Student: The target is the transcription elongation factor GreA from Mycoplasmatota.

Its sequence is: MELNKNYLTQEGFKQLEKELENLIQVKRPEIIRLLQEARDQGDLSENADYDAAKAQQGEIETRIAEIQDILANAKLISDHQAKTKVTKVSLGSTVEIYDYSSKSNEKYTIVGTLEANPEEHKISNESPLALAIYGRLIGDECDVVGIEVPYRVKILKISNR

The starting minibinder is: MSERERRRREFILRELRKTWKYAGPSEEANERAARKLRASPEEYEELMAQIRRQYREARRRAQ

Folding the sequences together gives this model.
Amino acid sequence: MELNKNYLTQEGFKQLEKELENLIQVKRPEIIRLLQEARDQGDLSENADYDAAKAQQGEIETRIAEIQDILANAKLISDHQAKTKVTKVSLGSTVEIYDYSSKSNEKYTIVGTLEANPEEHKISNESPLALAIYGRLIGDECDVVGIEVPYRVKILKISNR
Amino acid sequence: MSERERRRREFILRELRKTWKYAGPSEEANERAARKLRASPEEYEELMAQIRRQYREARRRAQ
């Protein structure tokens, strides 16, 4: 299924790595040795054992290539999942917060000071609000200070794109 | 100064503090807010100096 093409569980990833190591470290050298021994005996014409070993070599190399491709794509999925689980508020993040003082949800994008435009919900990374939430995680409660009436917010969502 | 002028200045200060919460030291955003409030350049500089001082003090206390 194409929807599952790039998806692997942690256990599935580990099992494929283990299979790949066995193919490269054990099975490939074994089949190369067997083919050399058959060739050294000097009777390759109509040699069923040589033909079978050659076919097995092809299967081994095909499987190696398949697993390498799967792991390359799954590595991207694993990196994406790790990034999502520990996503922190950073420059360029769009953050949804709950403001305890106004009892409302608010959504802002953290930008550089030259790009700040509160009317477009773009807050400076040096603003009191941004400083309070910078580097924090979903679920964190933060105090916004450095203003006349400090207040508390809770981070509901973080999007870095 | 008159009571009317004091109330106006207090109102402008409150609105600039609201802006500071999101804009921080962004000069463009703070000046834009001040123009909407019809603050003079002199009022802007005085009020922003007060806000910047308060911000620095609050940051020191949080350390």
């Amino acid at each position: 299924m194409e929807l599952n093409k790039n998806y692997l569980t942690q256990e599935g990833f580990k099992q494929l790595e283990k299979e790949l190591e066995n193919l490269i470290q054990v099975k490939r050298p074994e089949i190369i040795r067997l083919l050399q021994e058959a060739r050294d005996q000097g009777d390759l014409s109509e040699n069923a054992d040589y033909d079978a070993a050659k076919a097995q070599q092809g299967e081994i190399e095909t499987r190696i290539a398949e697993i390498q491709d799967i792991l390359a794509n799954a590595k991207l999925i694993s990196d994406h999942q790790a990034k999502t689980k520990v996503t922190k508020v950073s420059l360029g993040s769009t953050v949804e917060i709950y403001d305890y003082s106004s009892k409302s949800n608010e959504k802002y994008t953290i930008v550089g000071t030259l790009e700040a435009n509160p009317e477009e919900h773009k807050i400076s990374n040096e603003s009191p609000l941004a400083l309070a939430i910078y580097g924090r995680l979903i679920g964190d409660e933060c105090d916004v200070v450095g203003i006349e009436v400090p207040y508390r917010v809770k981070i509901l969502k973080i999007s870095n794109r | 100064m008159s009571e009317r002028e004091r109330r106006r200045r207090e109102f402008i200060l409150r609105e600039l503090r609201k802006t500071w919460k999101y804009a921080g030291p962004s000069e463009e955003a703070n000046e834009r807010a001040a123009r909407k409030l019809r603050a003079s350049p002199e009022e802007y500089e005085e009020l922003m100096a007060q806000i910047r001082r308060q911000y620095r003090e609050a940051r020191r206390r949080a350390q």

Where does the binder sit?

Tutor: Against a surface of helices, strands and loops. The target offers nonpolar side chains there, including Pro118, Ile123, Pro128, Leu129 and Ile147, alongside the acidic Glu119 and Glu148. All the structures and binding effects we discuss are predictions, not experimental findings.

Student: Does the binder bind better with lysine 21 to leucine?

Tutor: No, predicted binding is about the same. In the binder's first helix, Lys21 rests against target Tyr151 and makes a backbone hydrogen bond with Leu129. Leucine keeps both and adds packing with target Leu129 and Ile147. Elsewhere, binder Ala62 meets target Val145, while binder Arg17 loses its packing against Glu148. The starting design remains the template, meaning the best so far, on which each step builds.

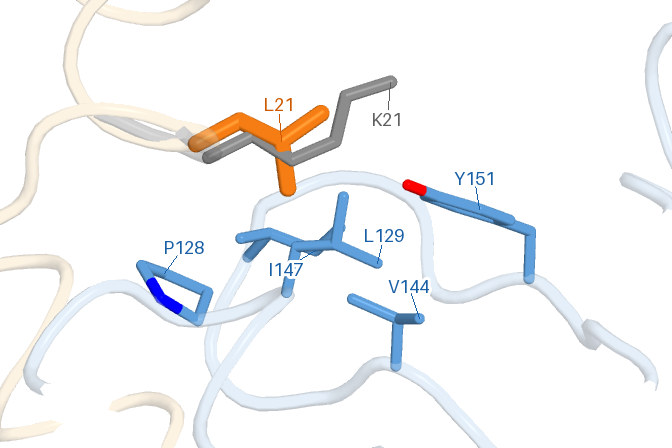
Lysine 21 to leucine near target Leu129, Ile147 and Tyr151, with the old side chain gray, the new one orange and target residues blue. In every panel, a dashed line is a polar contact in that particular model; the text goes by what most predictions agree on, which may be fewer bonds.

Student: Is tyrosine 55 to tryptophan an upgrade over the template?

Tutor: Yes, it's a predicted upgrade, and Trp55 is carried forward. Both rings, on the third helix, lie against target Pro128, Leu131 and Gly146. Since the partners are unchanged, the larger ring may simply cover this nonpolar patch more fully.

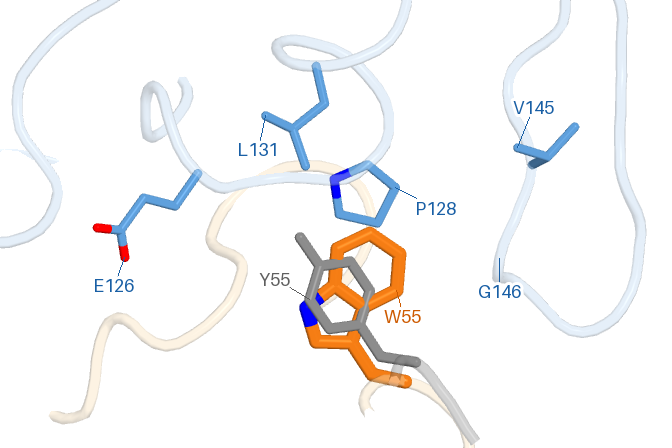
Tyrosine 55 to tryptophan, with target Pro128, Leu131 and Gly146.

Student: Does glycine 24 to tryptophan disrupt association with the target?

Tutor: Yes, modelled association is severely disrupted, so glycine stays. Binder Gly24 sits in a loop, grazing target Glu126, Ser127 and Pro128, whereas the variant cannot be placed reliably. Perhaps the ring has no room, or the loop needs glycine's backbone freedom.

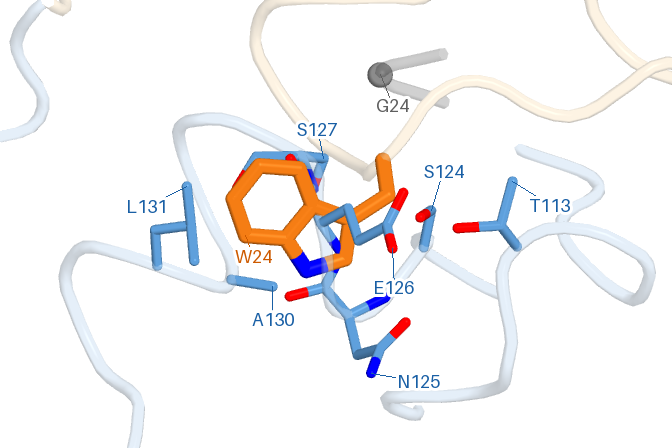
Glycine 24 to tryptophan, overlaid on the earlier pose beside target Glu126 and Ser127.

Student: Judge the arginine 32 to tyrosine variant: does binding drop?

Tutor: Yes, it is predicted to drop sharply, and we keep arginine. Arg32, on the second helix, only brushes target Asn117, yet the variant has no dependable pose. So light a contact doesn't explain the loss.

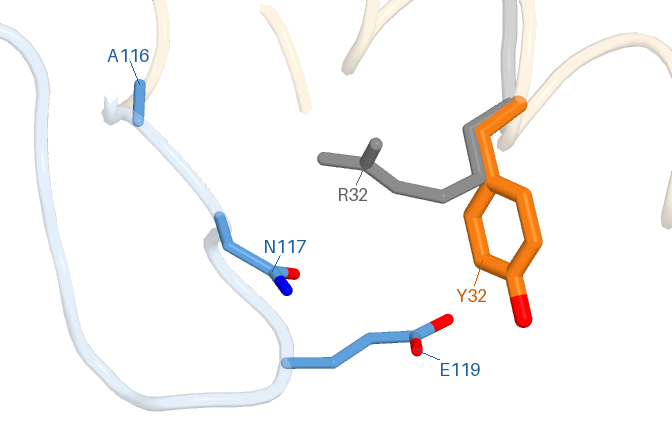
Arginine 32 to tyrosine, overlaid on the earlier pose near target Ala116, Asn117 and Glu119.

Student: True or false: tyrosine 22 to leucine makes a weaker binder.

Tutor: False, it is expected to be far stronger, and Leu22 joins the template. Both residues nestle from the first helix among target Tyr108, Pro118, Ile123 and Leu129, with backbone hydrogen bonds to Ser124 and Ser127. The contacts alone don't explain the gain, but leucine may fit this greasy pocket more comfortably than a long ring with a polar tip.

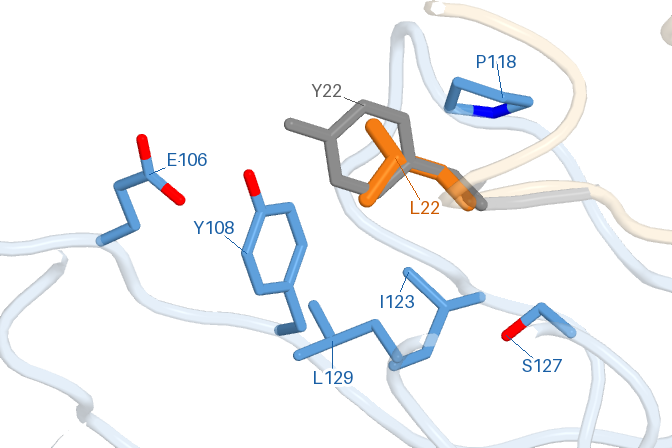
Tyrosine 22 to leucine among target Tyr108, Pro118, Ile123 and Leu129.

Student: Characterise the binding outcome of lysine 36 to leucine.

Tutor: Predicted binding is greatly impaired, so lysine stays. Lys36, on the second helix, forms a salt bridge with target Glu119. Leucine has no charge to offer that acid, which may be why the variant finds no convincing placement.

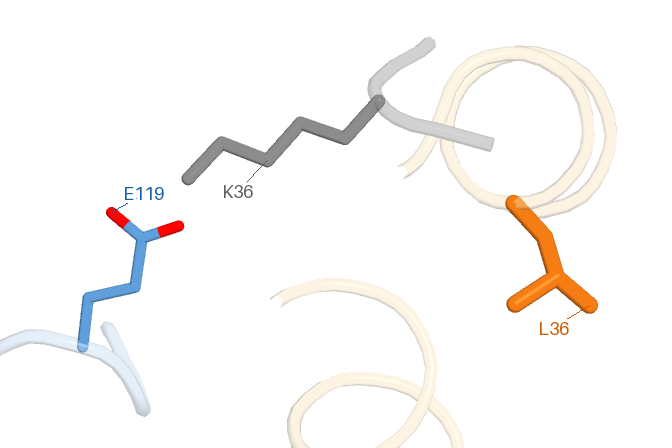
Lysine 36 to leucine, overlaid on the earlier pose beside target Glu119.

Student: Does the binder do better with lysine 21 to valine?

Tutor: Yes, computed binding is better, and Val21 enters the template. It preserves the backbone bond to target Leu129 and the contact with Tyr151, and adds Ile147. Leucine also reaches both side chains, without benefit on the starting design, so valine's compact, branched shape may be what counts.

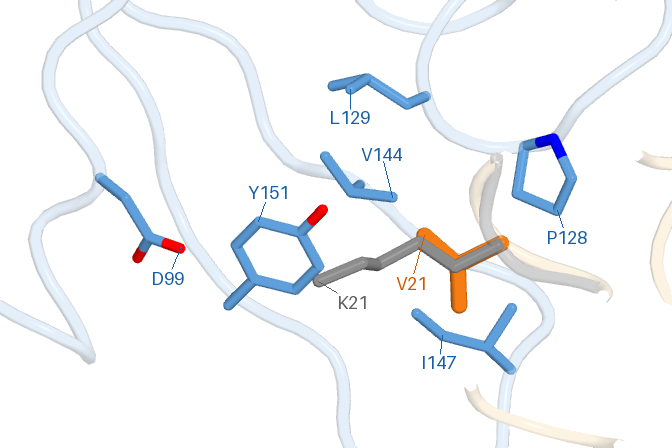
Lysine 21 to valine, with target Leu129, Ile147 and Tyr151.

Student: Is leucine 22 to serine an upgrade?

Tutor: No, it's a predicted downgrade, and leucine remains. Serine retains the backbone bonds and still touches target Pro118 and Ile123, but loses Tyr108 and Leu129. A small polar group probably underfills the pocket. New contacts from binder Ala29 to target Pro118 and binder Arg59 to target Leu131 don't compensate.

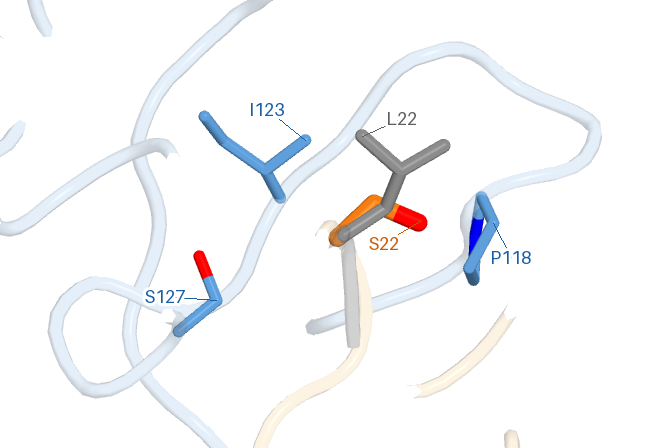
Leucine 22 to serine, with the old binder overlaid on the new pose near target Pro118, Ile123 and Ser127.

Student: Does valine 21 to glutamine disrupt association?

Tutor: Yes, modelled association is weaker, so we keep valine. Glutamine holds the backbone bond to target Leu129 and the packing with Ile147, but gives up Tyr151. Its flexible, polar side chain seems a poorer match for these hydrophobic neighbours.

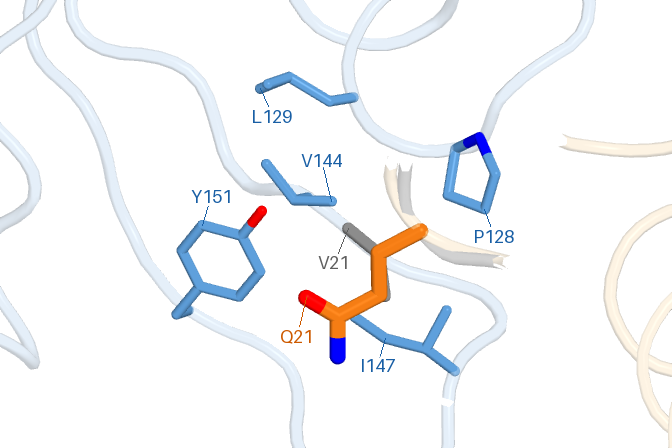
Valine 21 to glutamine, with target Leu129, Ile147 and Tyr151.

Student: Judge alanine 23 to histidine: does binding drop?

Tutor: Yes, steeply in the prediction, and the replacement is set aside. Ala23, in the first helix, sits against target Pro118. With histidine there is no trustworthy pose, possibly because a ring crowds a space suited to a methyl group.

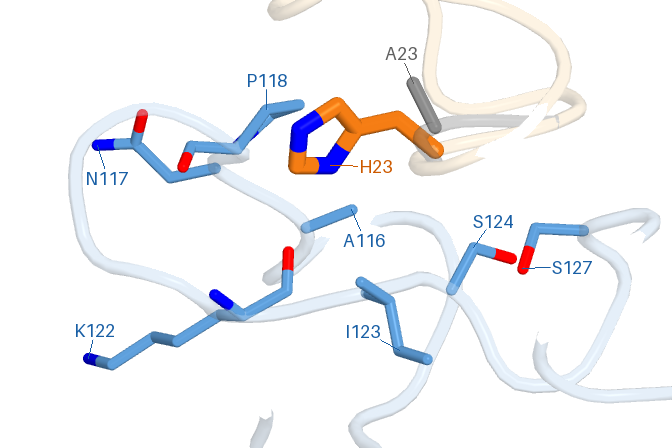
Alanine 23 to histidine, overlaid on the earlier pose near target Pro118, Ile123 and Ser124.

Student: True or false: glutamine 54 to glutamate weakens the binder.

Tutor: False; its computed binding barely shifts, and the template stands. Neither residue at this third-helix position keeps a lasting contact with the target, so the added charge presumably has little to act on.

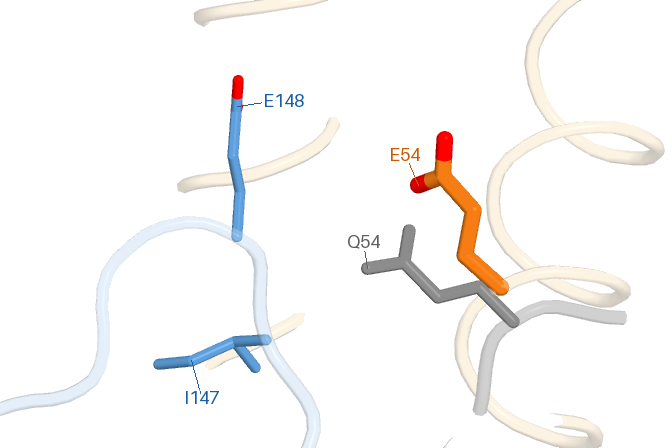
Glutamine 54 to glutamate, with target Ile147 and Glu148.

Student: How would you characterise alanine 29 to valine?

Tutor: Essentially unchanged binding is predicted, so alanine stays. On the second helix, Ala29 skims target Ala116 and Pro118, and valine settles against both. However, binder Ala23 loses its packing with target Pro118, as does binder Ser26 with target Thr113. The gains and losses may cancel.

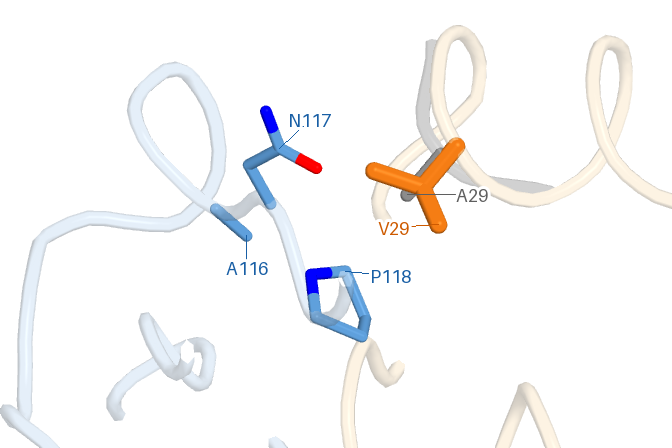
Alanine 29 to valine, with target Ala116 and Pro118.

Student: Does the binder bind better with tryptophan 20 to leucine?

Tutor: No, it is predicted to be far worse, and tryptophan is retained. Trp20, in the first helix, leans on target Pro128, while leucine scarcely reaches Ser127 and Pro128. Binder Trp55 also trades target Leu131 and Gly146 for Ile147, and binder Pro25 and Arg59 pick up target Thr113 and Gly146, respectively. Aromatic rings pack well against proline, and this one may also steady the surrounding interface.

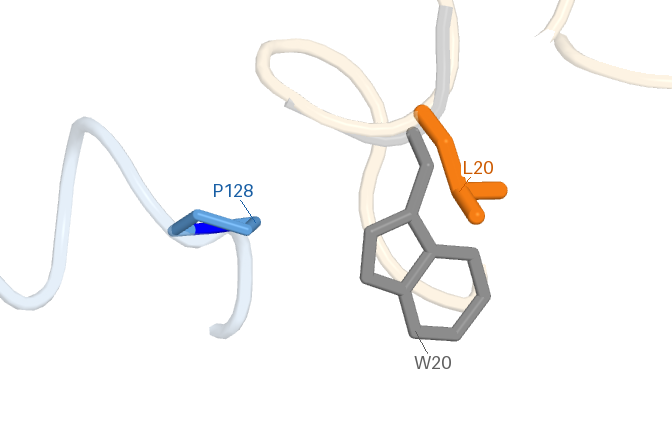
Tryptophan 20 to leucine beside target Pro128.

Student: Is valine 21 to alanine an upgrade over the template?

Tutor: No, this step is a computed downgrade, so valine stays. The backbone bond to target Leu129 survives, but alanine loses Ile147 and Tyr151, apparently being too short. A new hydrogen bond from binder Gln54 to target Glu148 doesn't make up the difference.

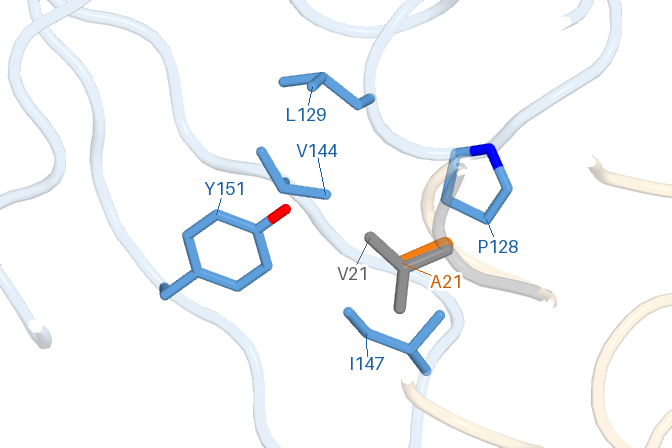
Valine 21 to alanine, with target Leu129, Ile147 and Tyr151.

Student: Does glutamate 28 to tyrosine disrupt association?

Tutor: No, modelled association is about the same, and the template is unchanged. This second-helix position swaps a glancing contact with target Leu114 for one with Ala116. Binder Ala29 gains packing with target Pro118, and binder Arg32 a salt bridge with target Glu119, without evident benefit.

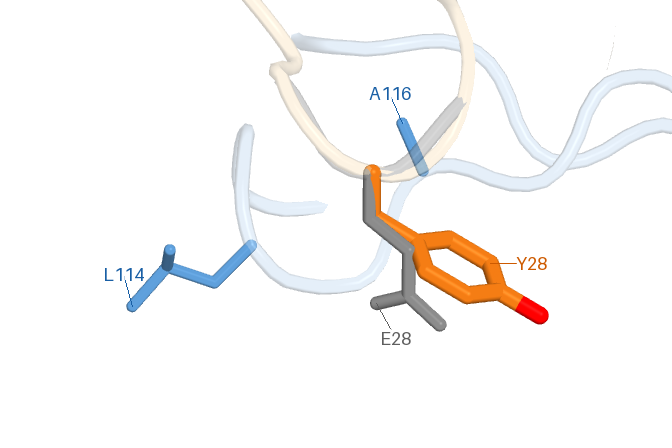
Glutamate 28 to tyrosine, with target Leu114 and Ala116.

Student: Judge arginine 59 to lysine: does binding drop?

Tutor: No, it is expected to hold steady, and arginine stays. Arg59, on the third helix, only grazes target Leu131. Lysine makes no persistent contact but keeps the charge, so there seems little to lose.

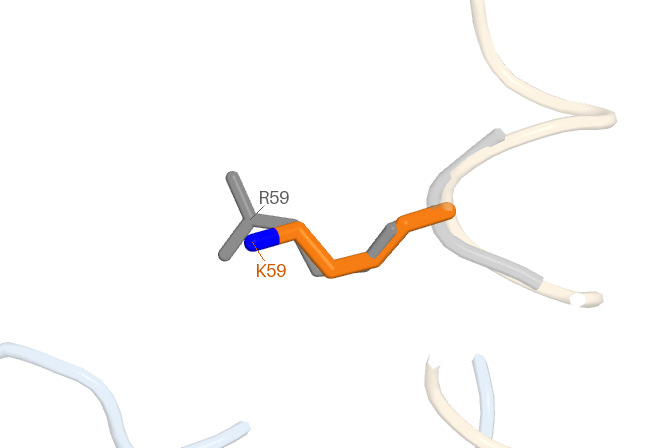
Arginine 59 to lysine, with the old binder overlaid on the new pose and no target residue near enough to draw.

Student: True or false: alanine 62 to arginine makes a weaker binder.

Tutor: False; predicted binding hardly moves, and the replacement isn't adopted. Ala62, at the end of the third helix, has no stable partner, while arginine reaches target Val145. That contact may be too peripheral to matter.

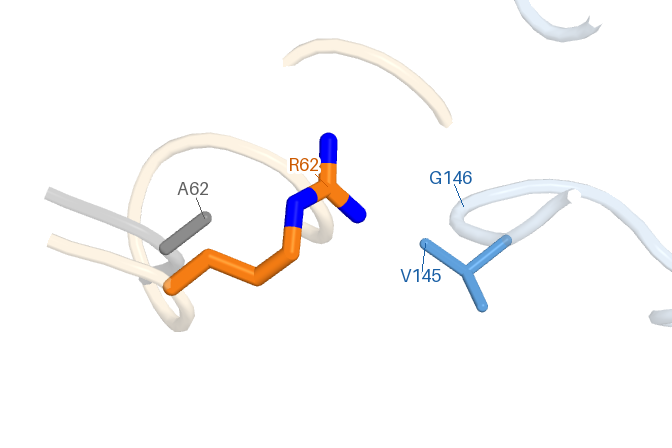
Alanine 62 to arginine, with target Val145 and Gly146.

Student: Which design is best overall?

Tutor: The one combining tyrosine 55 to tryptophan, tyrosine 22 to leucine and lysine 21 to valine. It is predicted to bind far better than the start, with a confidently modelled interface.

Its sequence is: MSERERRRREFILRELRKTWVLAGPSEEANERAARKLRASPEEYEELMAQIRRQWREARRRAQ

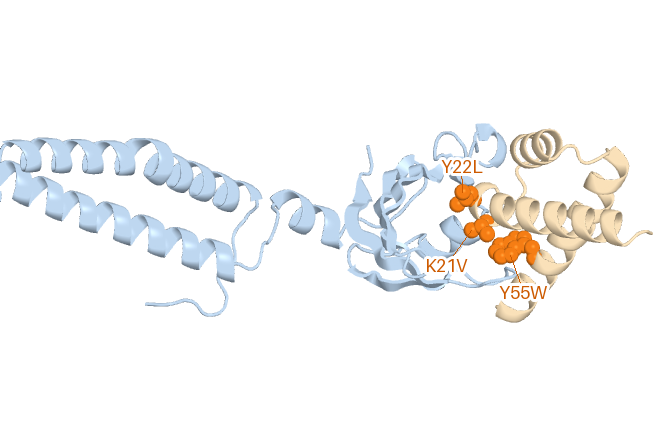
The whole final complex, with the target pale blue, the binder pale orange and the changed side chains Val21, Leu22 and Trp55 as orange spheres.

Student: So what does this target want from a binder?

Tutor: The predictions favor well-fitted nonpolar side chains on the binder's first helix: a broad aromatic at 20 against target Pro128, compact valine at 21 against Ile147 and Tyr151, and leucine at 22 in the pocket of Tyr108, Pro118, Ile123 and Leu129. Backbone hydrogen bonds from binder positions 21 and 22 accompany that packing. The predictions also favor tryptophan at 55 over target Pro128, Leu131 and Gly146, and a positive residue at 36 facing target Glu119.

On the binder, they argue against bulky rings at 23 and 24, alanine or glutamine at 21, serine or tyrosine at 22, leucine at 20 or 36, and tyrosine at 32. Positions 28, 29, 54, 59 and 62 tolerate the replacements tried but gain nothing, so fit at the central positions appears to matter more than extra contacts around the edge.